Side-chain substitutions in a minibinder against a helix-turn-helix protein

The starting design is a 93-residue minibinder that sets its second and third helices, and the loops flanking the second, against a helix-turn-helix domain-containing protein from Actinomycetota. All structures here are modeled, and every effect on binding is a prediction drawn from them, not a measurement.

Target sequence: MARTAECAAPEGNQDCGEWMTVIEMQEYMRASRNKAYDLIWSGEIDSYRLGRKLLVSRSSVDAYIESRSGRK

Starting binder sequence: SEEAARTAAINAVMKERGQSVIDRMVASGEMDKPKSGGGKYTFKERADSAIYNMLDDPNTTADEVVDFFDDQGFKKLARRLRRAAREAKAAVS

A model of the two together, with the target as the first chain:
Amino acid sequence: MARTAECAAPEGNQDCGEWMTVIEMQEYMRASRNKAYDLIWSGEIDSYRLGRKLLVSRSSVDAYIESRSGRK
Amino acid sequence: SEEAARTAAINAVMKERGQSVIDRMVASGEMDKPKSGGGKYTFKERADSAIYNMLDDPNTTADEVVDFFDDQGFKKLARRLRRAAREAKAAVS
Repeated sequence: MARTAECAAPEGNQDCGEWMTVIEMQEYMRASRNKAYDLIWSGEIDSYRLGRKLLVSRSSVDAYIESRSGRK
Repeated sequence: SEEAARTAAINAVMKERGQSVIDRMVASGEMDKPKSGGGKYTFKERADSAIYNMLDDPNTTADEVVDFFDDQGFKKLARRLRRAAREAKAAVS
């Protein structure tokens, strides 16, 4: 069940929803599975391994999207 | 349902056999080179993580995992995983 619509952390500057699964990343960016993994492998999107599980930084995805629009 | 249970059983076998395939390829040095060579993760890390994350999703089939690795340029791994997928399907039947 996705519970990451809004950050509800008590401290305000919190990364609730900061870490996404690869599937959430695909939905967030509207990207294919192949594209999502390409970005993770290249290091263009920050990721973190918790054992074999991949978690993707939402902030990193935001920065990636902004850098592509900000080229102009 | 019986179909959902069969898919889950195939995926469980595929996780195990896929891990064995990866470990053997690493041990023998017969690893694929990723298309982008300077990335953060090694062949083993990419293969282990992708298989785990993909097969943890009940909507992903073993064949989709094989196709993913083929598309990523991991041709040796994809070939061996295709055999593992056939064996997993046979073992569950």

On one side of the site, binder Lys40 and Tyr41 hydrogen-bond to target Ser47, and binder Glu45 forms a salt bridge with target Arg49. In the middle, binder Asn53 hydrogen-bonds to the backbone of target Arg52 and Leu54. On the other side, binder Phe68 and Gln72 face a target helix bearing Arg33, Asn34, Tyr37, Asp38 and Trp41. All substitutions are in the binder, and each mutant is built from and compared with the reference, the best design up to that point.

The first mutant has alanine in place of Ser28, a residue of the first helix with no stable contact to the target. Should the binder carry this substitution, its predicted affinity holds about steady. Ala28 makes no lasting contact either, and the exchange of one small side chain for another seems to matter little here. The starting design remains the reference.

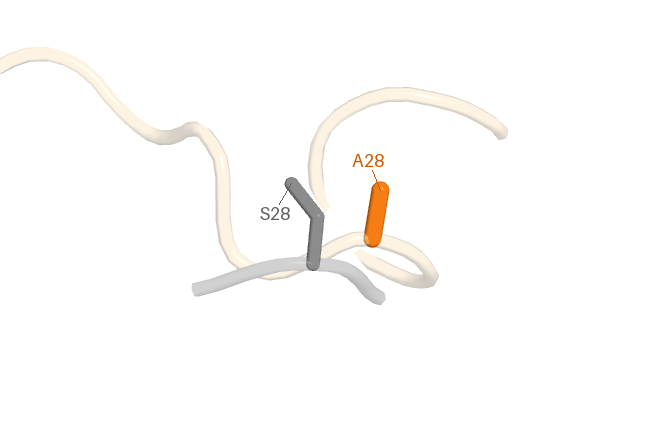
Alanine in place of binder Ser28, with no target residue close enough to draw; close-ups show the old side chain in gray, the new in orange and target residues in blue. Dashes in these pictures mark polar contacts in a single prediction; only those that persist from model to model count as bonds in the text.

The next mutant combines phenylalanine in place of Met14 with alanine in place of Ser28. Both original residues lie in the first helix and lack persistent target contacts. The pair is predicted to favor binding, and both substitutions enter the reference. Neither new residue engages the target, and binder Ala50 loses its contact with target Tyr37, so the contacts do not explain the gain. Since Ala28 alone is neutral, Phe14 is the likelier contributor, perhaps through packing within the binder, although it is not tested by itself.

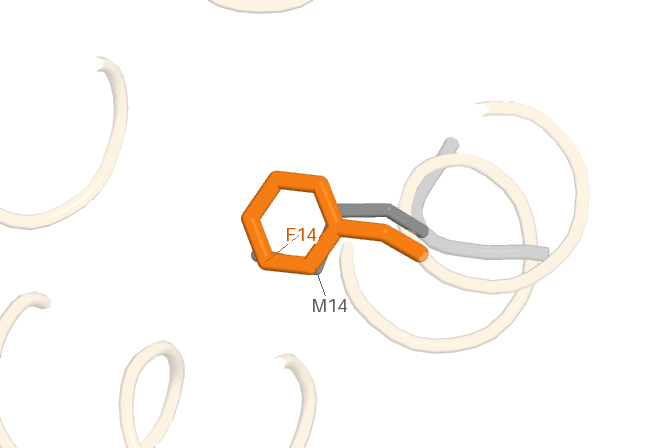
Phenylalanine in place of binder Met14, with no target residue close enough to draw.

Proline is next put in place of Glu64, which lies in the third helix and only grazes target Arg33. Against the reference, this mutant likely loses on binding by a wide margin. Pro64 also grazes Arg33, while binder Ala50 regains target Tyr37 and binder Asp71 hydrogen-bonds to target Asn34. These contacts do not account for the loss. Proline lacks a backbone amide hydrogen and may distort the helix, and it also removes a negative charge near the arginine.

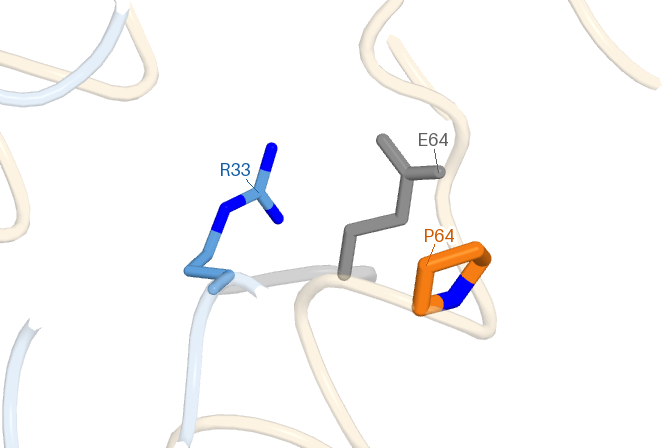
Proline in place of binder Glu64, beside target Arg33.

Another mutant has phenylalanine in place of Asn53, the second-helix residue that hydrogen-bonds to the backbone of target Arg52 and Leu54 and rests against Lys53 and Leu54. Carrying it, the binder is predicted to be severely impaired in binding relative to the reference. The model yields no reliable placement on the target, so new contacts cannot be assigned. An asparagine amide can both donate and accept hydrogen bonds at an exposed strand edge. A phenyl ring cannot pair in this way and is probably too bulky for the space.

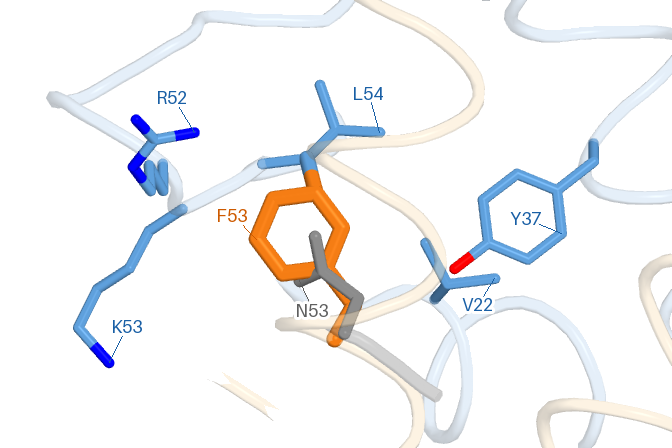
Phenylalanine in place of binder Asn53, with target Val22, Tyr37, Arg52, Lys53 and Leu54.

Isoleucine in place of Arg46 alters a second-helix residue that lies against target Trp41. In the model it appears strongly detrimental to binding. Ile46 reaches target Tyr37, Ile40, Trp41 and Leu54, but binder Tyr41 gives up its contact with Trp41 and its hydrogen bond to target Ser47, shifting toward Tyr48 and the Arg49 backbone. The salt bridge from binder Glu45 to target Arg49 also disappears. The added hydrophobic contact seems to come at the expense of the surrounding polar network.

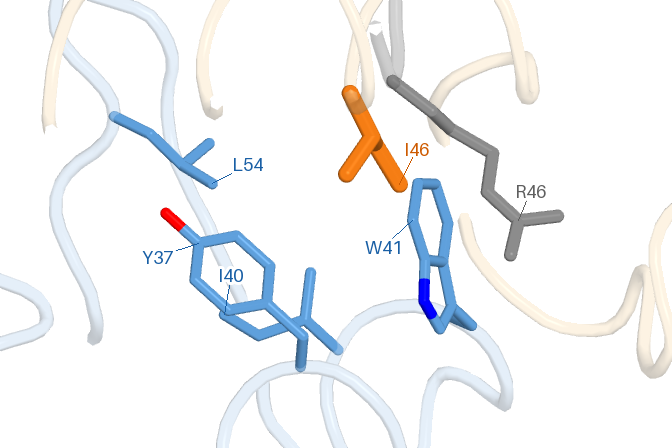
Isoleucine in place of binder Arg46, with target Tyr37, Ile40, Trp41 and Leu54.

Glutamine is then put in place of Gly37, a loop residue in marginal contact with target Trp41 and Ser42. The computed comparison rates mutant and reference as about equivalent, and glycine is kept. Gln37 forms no lasting contact, which suggests that the side chain points into solvent at little cost or benefit.

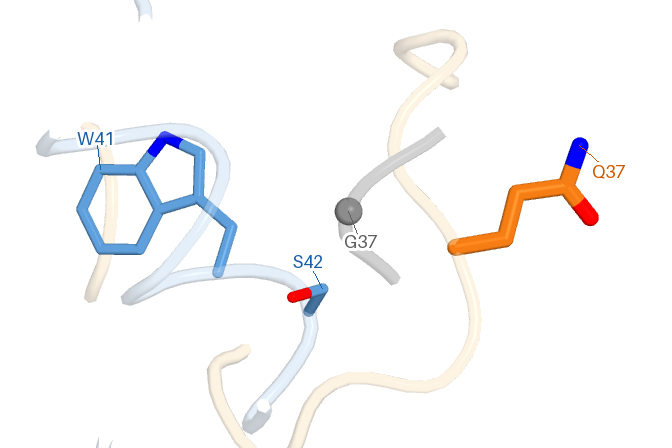
Glutamine in place of binder Gly37, near target Trp41 and Ser42.

Further along this loop, a mutant has phenylalanine in place of Lys40, which hydrogen-bonds to the backbone of target Ser47. Should the binder carry it, affinity is expected to fall. Phe40 lies against target Gly43 and makes a main-chain hydrogen bond with Trp41, but the bond to Ser47 is gone. Binder Ala50 and Phe68 gain aromatic contacts, while hydrogen bonds from binder Ser49 to target Arg49 and from binder Gln72 to target Trp41 are lost. Extra packing apparently fails to repay the missing polar interactions.

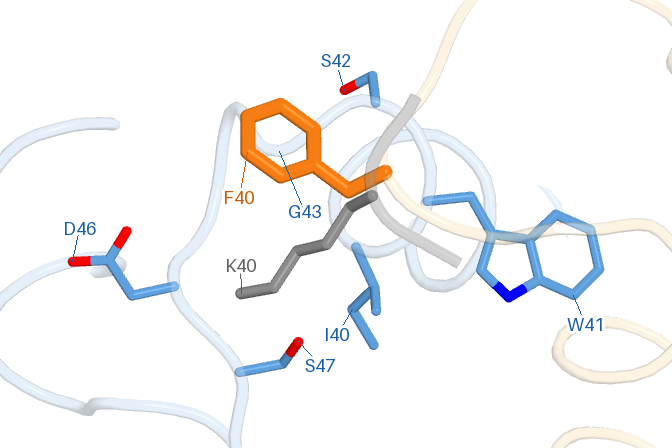
Phenylalanine in place of binder Lys40, with target Trp41, Gly43, Asp46 and Ser47 among the residues drawn.

In the third helix, lysine is put in place of Gln72, which hydrogen-bonds to target Asp38 and Trp41. This substitution favors binding in the prediction and is carried forward. Lys72 forms a salt bridge with Asp38, hydrogen-bonds to the backbone of target Asn34 and lies along Asn34 and Trp41. Binder Ala50 also meets target Tyr37, Phe68 meets Trp41, and Asp71 hydrogen-bonds to Asn34. Lysine probably suits the site because its charged tip complements the aspartate while its methylene chain covers part of the tryptophan.

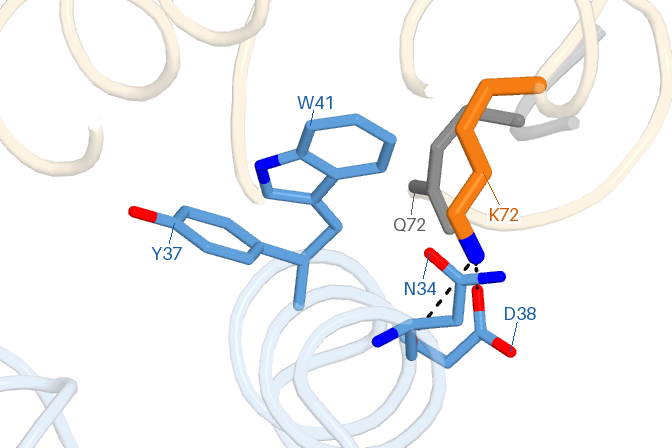
Lysine in place of binder Gln72, with target Asn34, Tyr37, Asp38 and Trp41.

Glutamate in place of Asp48 lengthens a second-helix side chain that rests against target Arg52. Against the reference, it likely loses heavily on binding. Glu48 holds no stable target contact. Binder Ser49 loses its hydrogen bond to target Arg49, binder Tyr52 leaves target Lys53, and binder Asn53 loses its bond to the Arg52 backbone while gaining one to target Tyr37. With the charge unchanged, a single extra methylene seems enough to unsettle the fit along the strand.

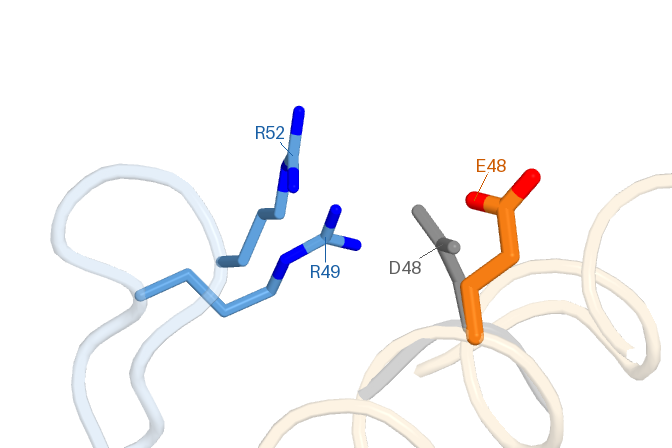
Glutamate in place of binder Asp48, with target Arg49 and Arg52.

The following mutant has serine in place of Gly18 and valine in place of Gln19, both in the first helix. Gly18 has no regular target contact, whereas Gln19 lies against target Arg52 and hydrogen-bonds to it. Carrying both, the binder is predicted to be greatly impaired in binding. No dependable binding arrangement emerges. Valine may be too short to reach Arg52, or serine may crowd a position suited to glycine, but the two effects cannot be separated.

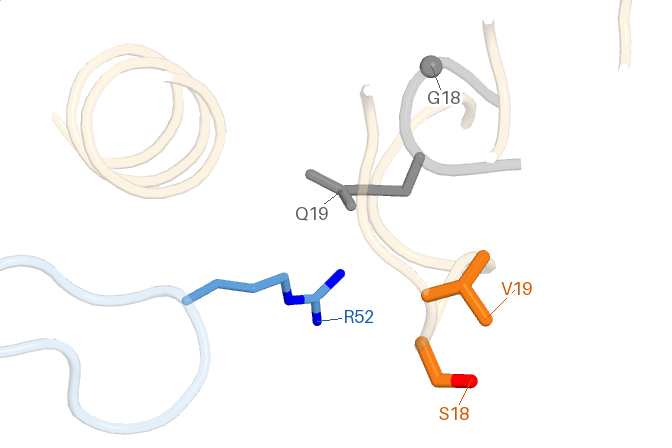
Serine and valine in place of binder Gly18 and Gln19, overlaid on the reference pose near target Arg52.

Proline is next put in place of Met31, a loop residue with no sustained target contact. It appears detrimental to predicted binding. Pro31 likewise stays clear of the target, and the only change at the interface is a new main-chain hydrogen bond from binder Gly39 to target Trp41, which does not explain the decline. A stiffer loop or the loss of internal methionine packing may be responsible.

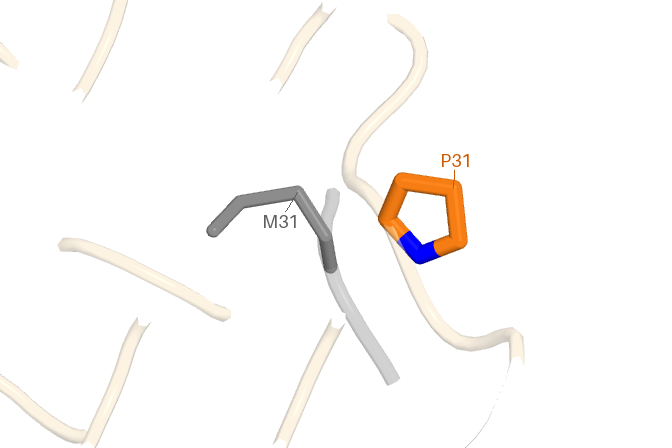
Proline in place of binder Met31, with no target residue close enough to draw.

Lysine in place of Arg46 returns to the residue lying against target Trp41, this time preserving its charge. The computed comparison rates the mutant far worse than the reference. The model cannot place it on the target with confidence. Taken with the isoleucine result, this suggests that neither hydrophobicity nor positive charge suffices. The flat guanidinium group of arginine, which can stack on an indole ring, may be what the position needs.

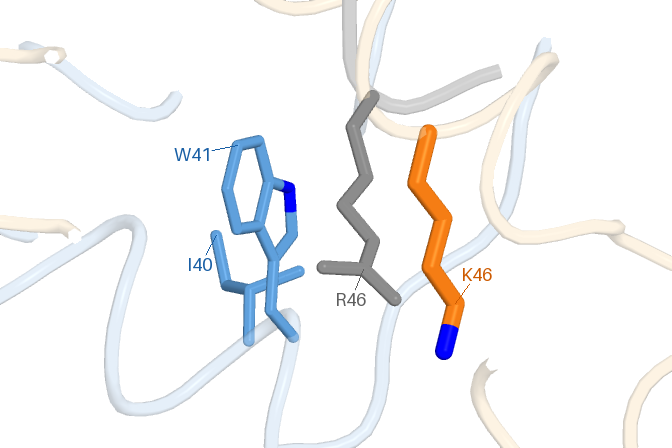
Lysine in place of binder Arg46, with target Ile40 and Trp41.

Tyrosine is then put in place of Gln19, which contacts and hydrogen-bonds to target Arg52. Should the binder carry it, predicted affinity rises, and the mutant becomes the reference. Tyr19 keeps the contact with Arg52 without the hydrogen bond, and binder Ala50 draws away from target Tyr37. An aromatic face offers arginine a broad surface and possibly a cation–π interaction, which may outweigh an exposed hydrogen bond.

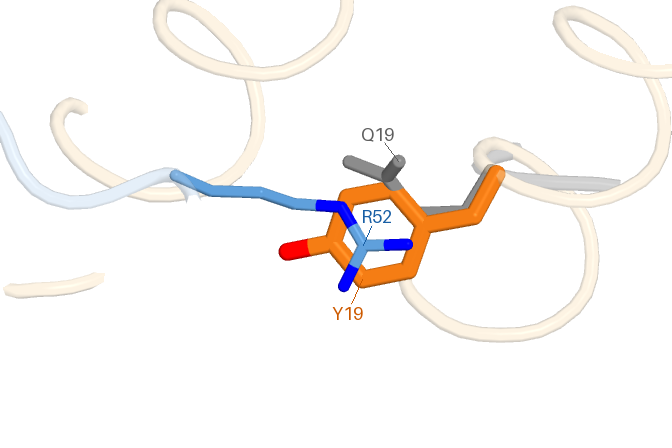
Tyrosine in place of binder Gln19, beside target Arg52.

Valine in place of Ala50 enlarges a second-helix residue that only brushes target Tyr37 and Trp41. The substitution strongly disfavors binding in the model. Val50 meets target Tyr37, Ile40 and Trp41, but the binder shifts on the target. Despite some new contacts elsewhere, binder Tyr19 leaves target Arg52, binder Lys40 loses its bond to the Ser47 backbone, and binder Tyr41 leaves Trp41. The branched side chain probably acts as a wedge where there is room for little more than a methyl group.

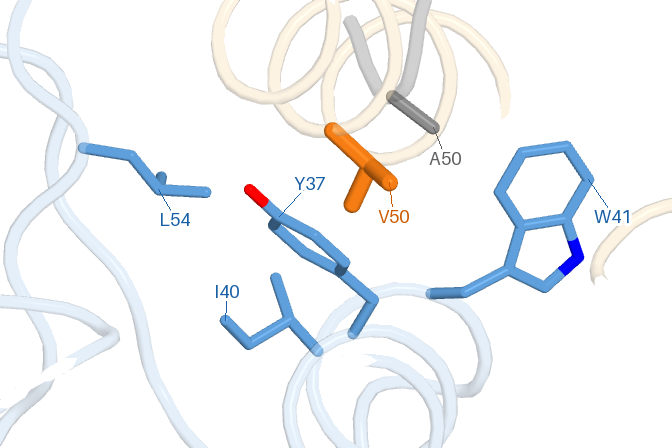
Valine in place of binder Ala50, with the reference overlaid on the mutant pose and target Tyr37, Ile40, Trp41 and Leu54 drawn.

Methionine is next put in place of Asp56, a second-helix residue in slight contact with target Ile23. Against the reference, it likely loses by a wide margin on binding. No trustworthy pose is obtained, and so faint an original contact does not explain why. Aspartate may stabilize the end of the binder helix or complement the basic target surface nearby.

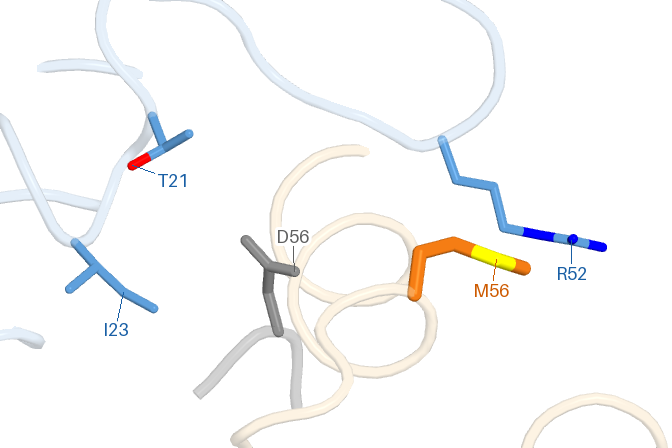
Methionine in place of binder Asp56, overlaid on the reference pose with target Thr21, Ile23 and Arg52.

Another mutant pairs alanine in place of Lys40 with methionine in place of Tyr41. Lys40 touches target Gly43 and hydrogen-bonds to the backbones of Trp41 and Ser47, while Tyr41 lies against target Trp41, Arg49 and Leu54 and hydrogen-bonds to Ser47. Carrying both substitutions, the binder is predicted to be severely impaired in binding. Its position on the target is left uncertain. Neither new side chain can reproduce the bonds to Ser47, so the loop probably loses its anchorage, though the effect cannot be assigned to either substitution alone.

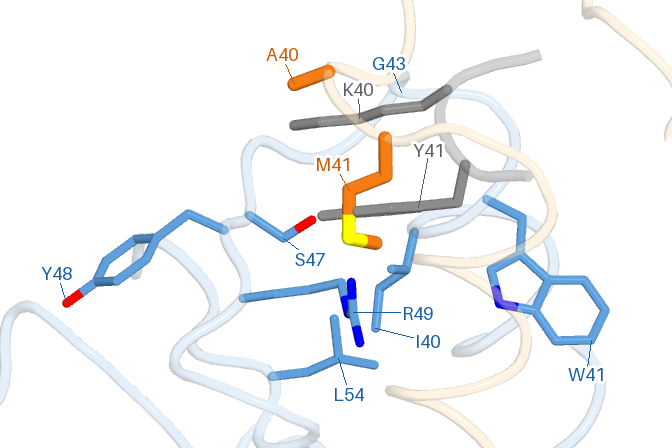
Alanine and methionine in place of binder Lys40 and Tyr41, overlaid on the reference pose with target Trp41, Gly43, Ser47, Arg49 and Leu54 among the residues drawn.

The best design overall carries Phe14, Tyr19, Ala28 and Lys72. It is predicted to bind far better than the starting design, and its interface is modeled with confidence.

Final binder sequence: SEEAARTAAINAVFKERGYSVIDRMVAAGEMDKPKSGGGKYTFKERADSAIYNMLDDPNTTADEVVDFFDDKGFKKLARRLRRAAREAKAAVS

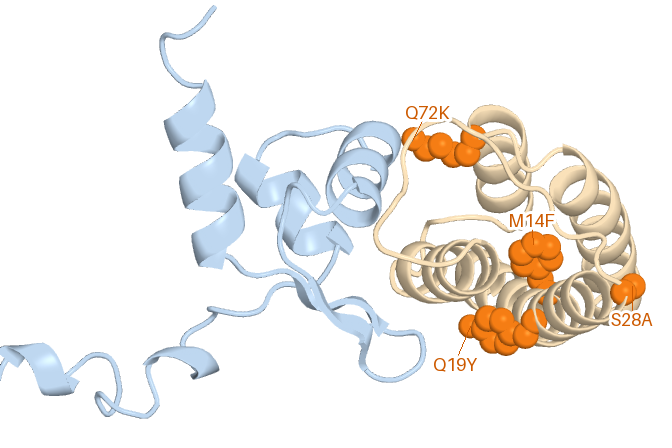
The final complex, with the target in pale blue, the binder in pale orange and the side chains that differ from the start as orange spheres.

Along the target surface from Ser47 to Leu54, the predictions favor closely fitted polar groups: binder Lys40 and Tyr41 at Ser47, a short acid at binder position 48 beside Arg52, and asparagine at binder position 53 bonding to the backbone. Binder Glu45 and Ser49 hold target Arg49 in the best design, though neither is varied. At target Arg52, the predictions also favor tyrosine over glutamine at binder position 19.

Along the target helix, they favor arginine at binder position 46 against Trp41, a small residue at position 50, and lysine at position 72 opposite Asp38, with binder Phe68 covering the neighboring surface. Away from the interface, they favor Phe14, at least alongside Ala28. They weigh against proline at binder positions 31 and 64, methionine at 56, and hydrophobic substitutions that add contacts while displacing hydrogen bonds. Even exchanges that preserve charge, as at positions 46 and 48, are predicted to be costly where the shape of the side chain seems to set the fit.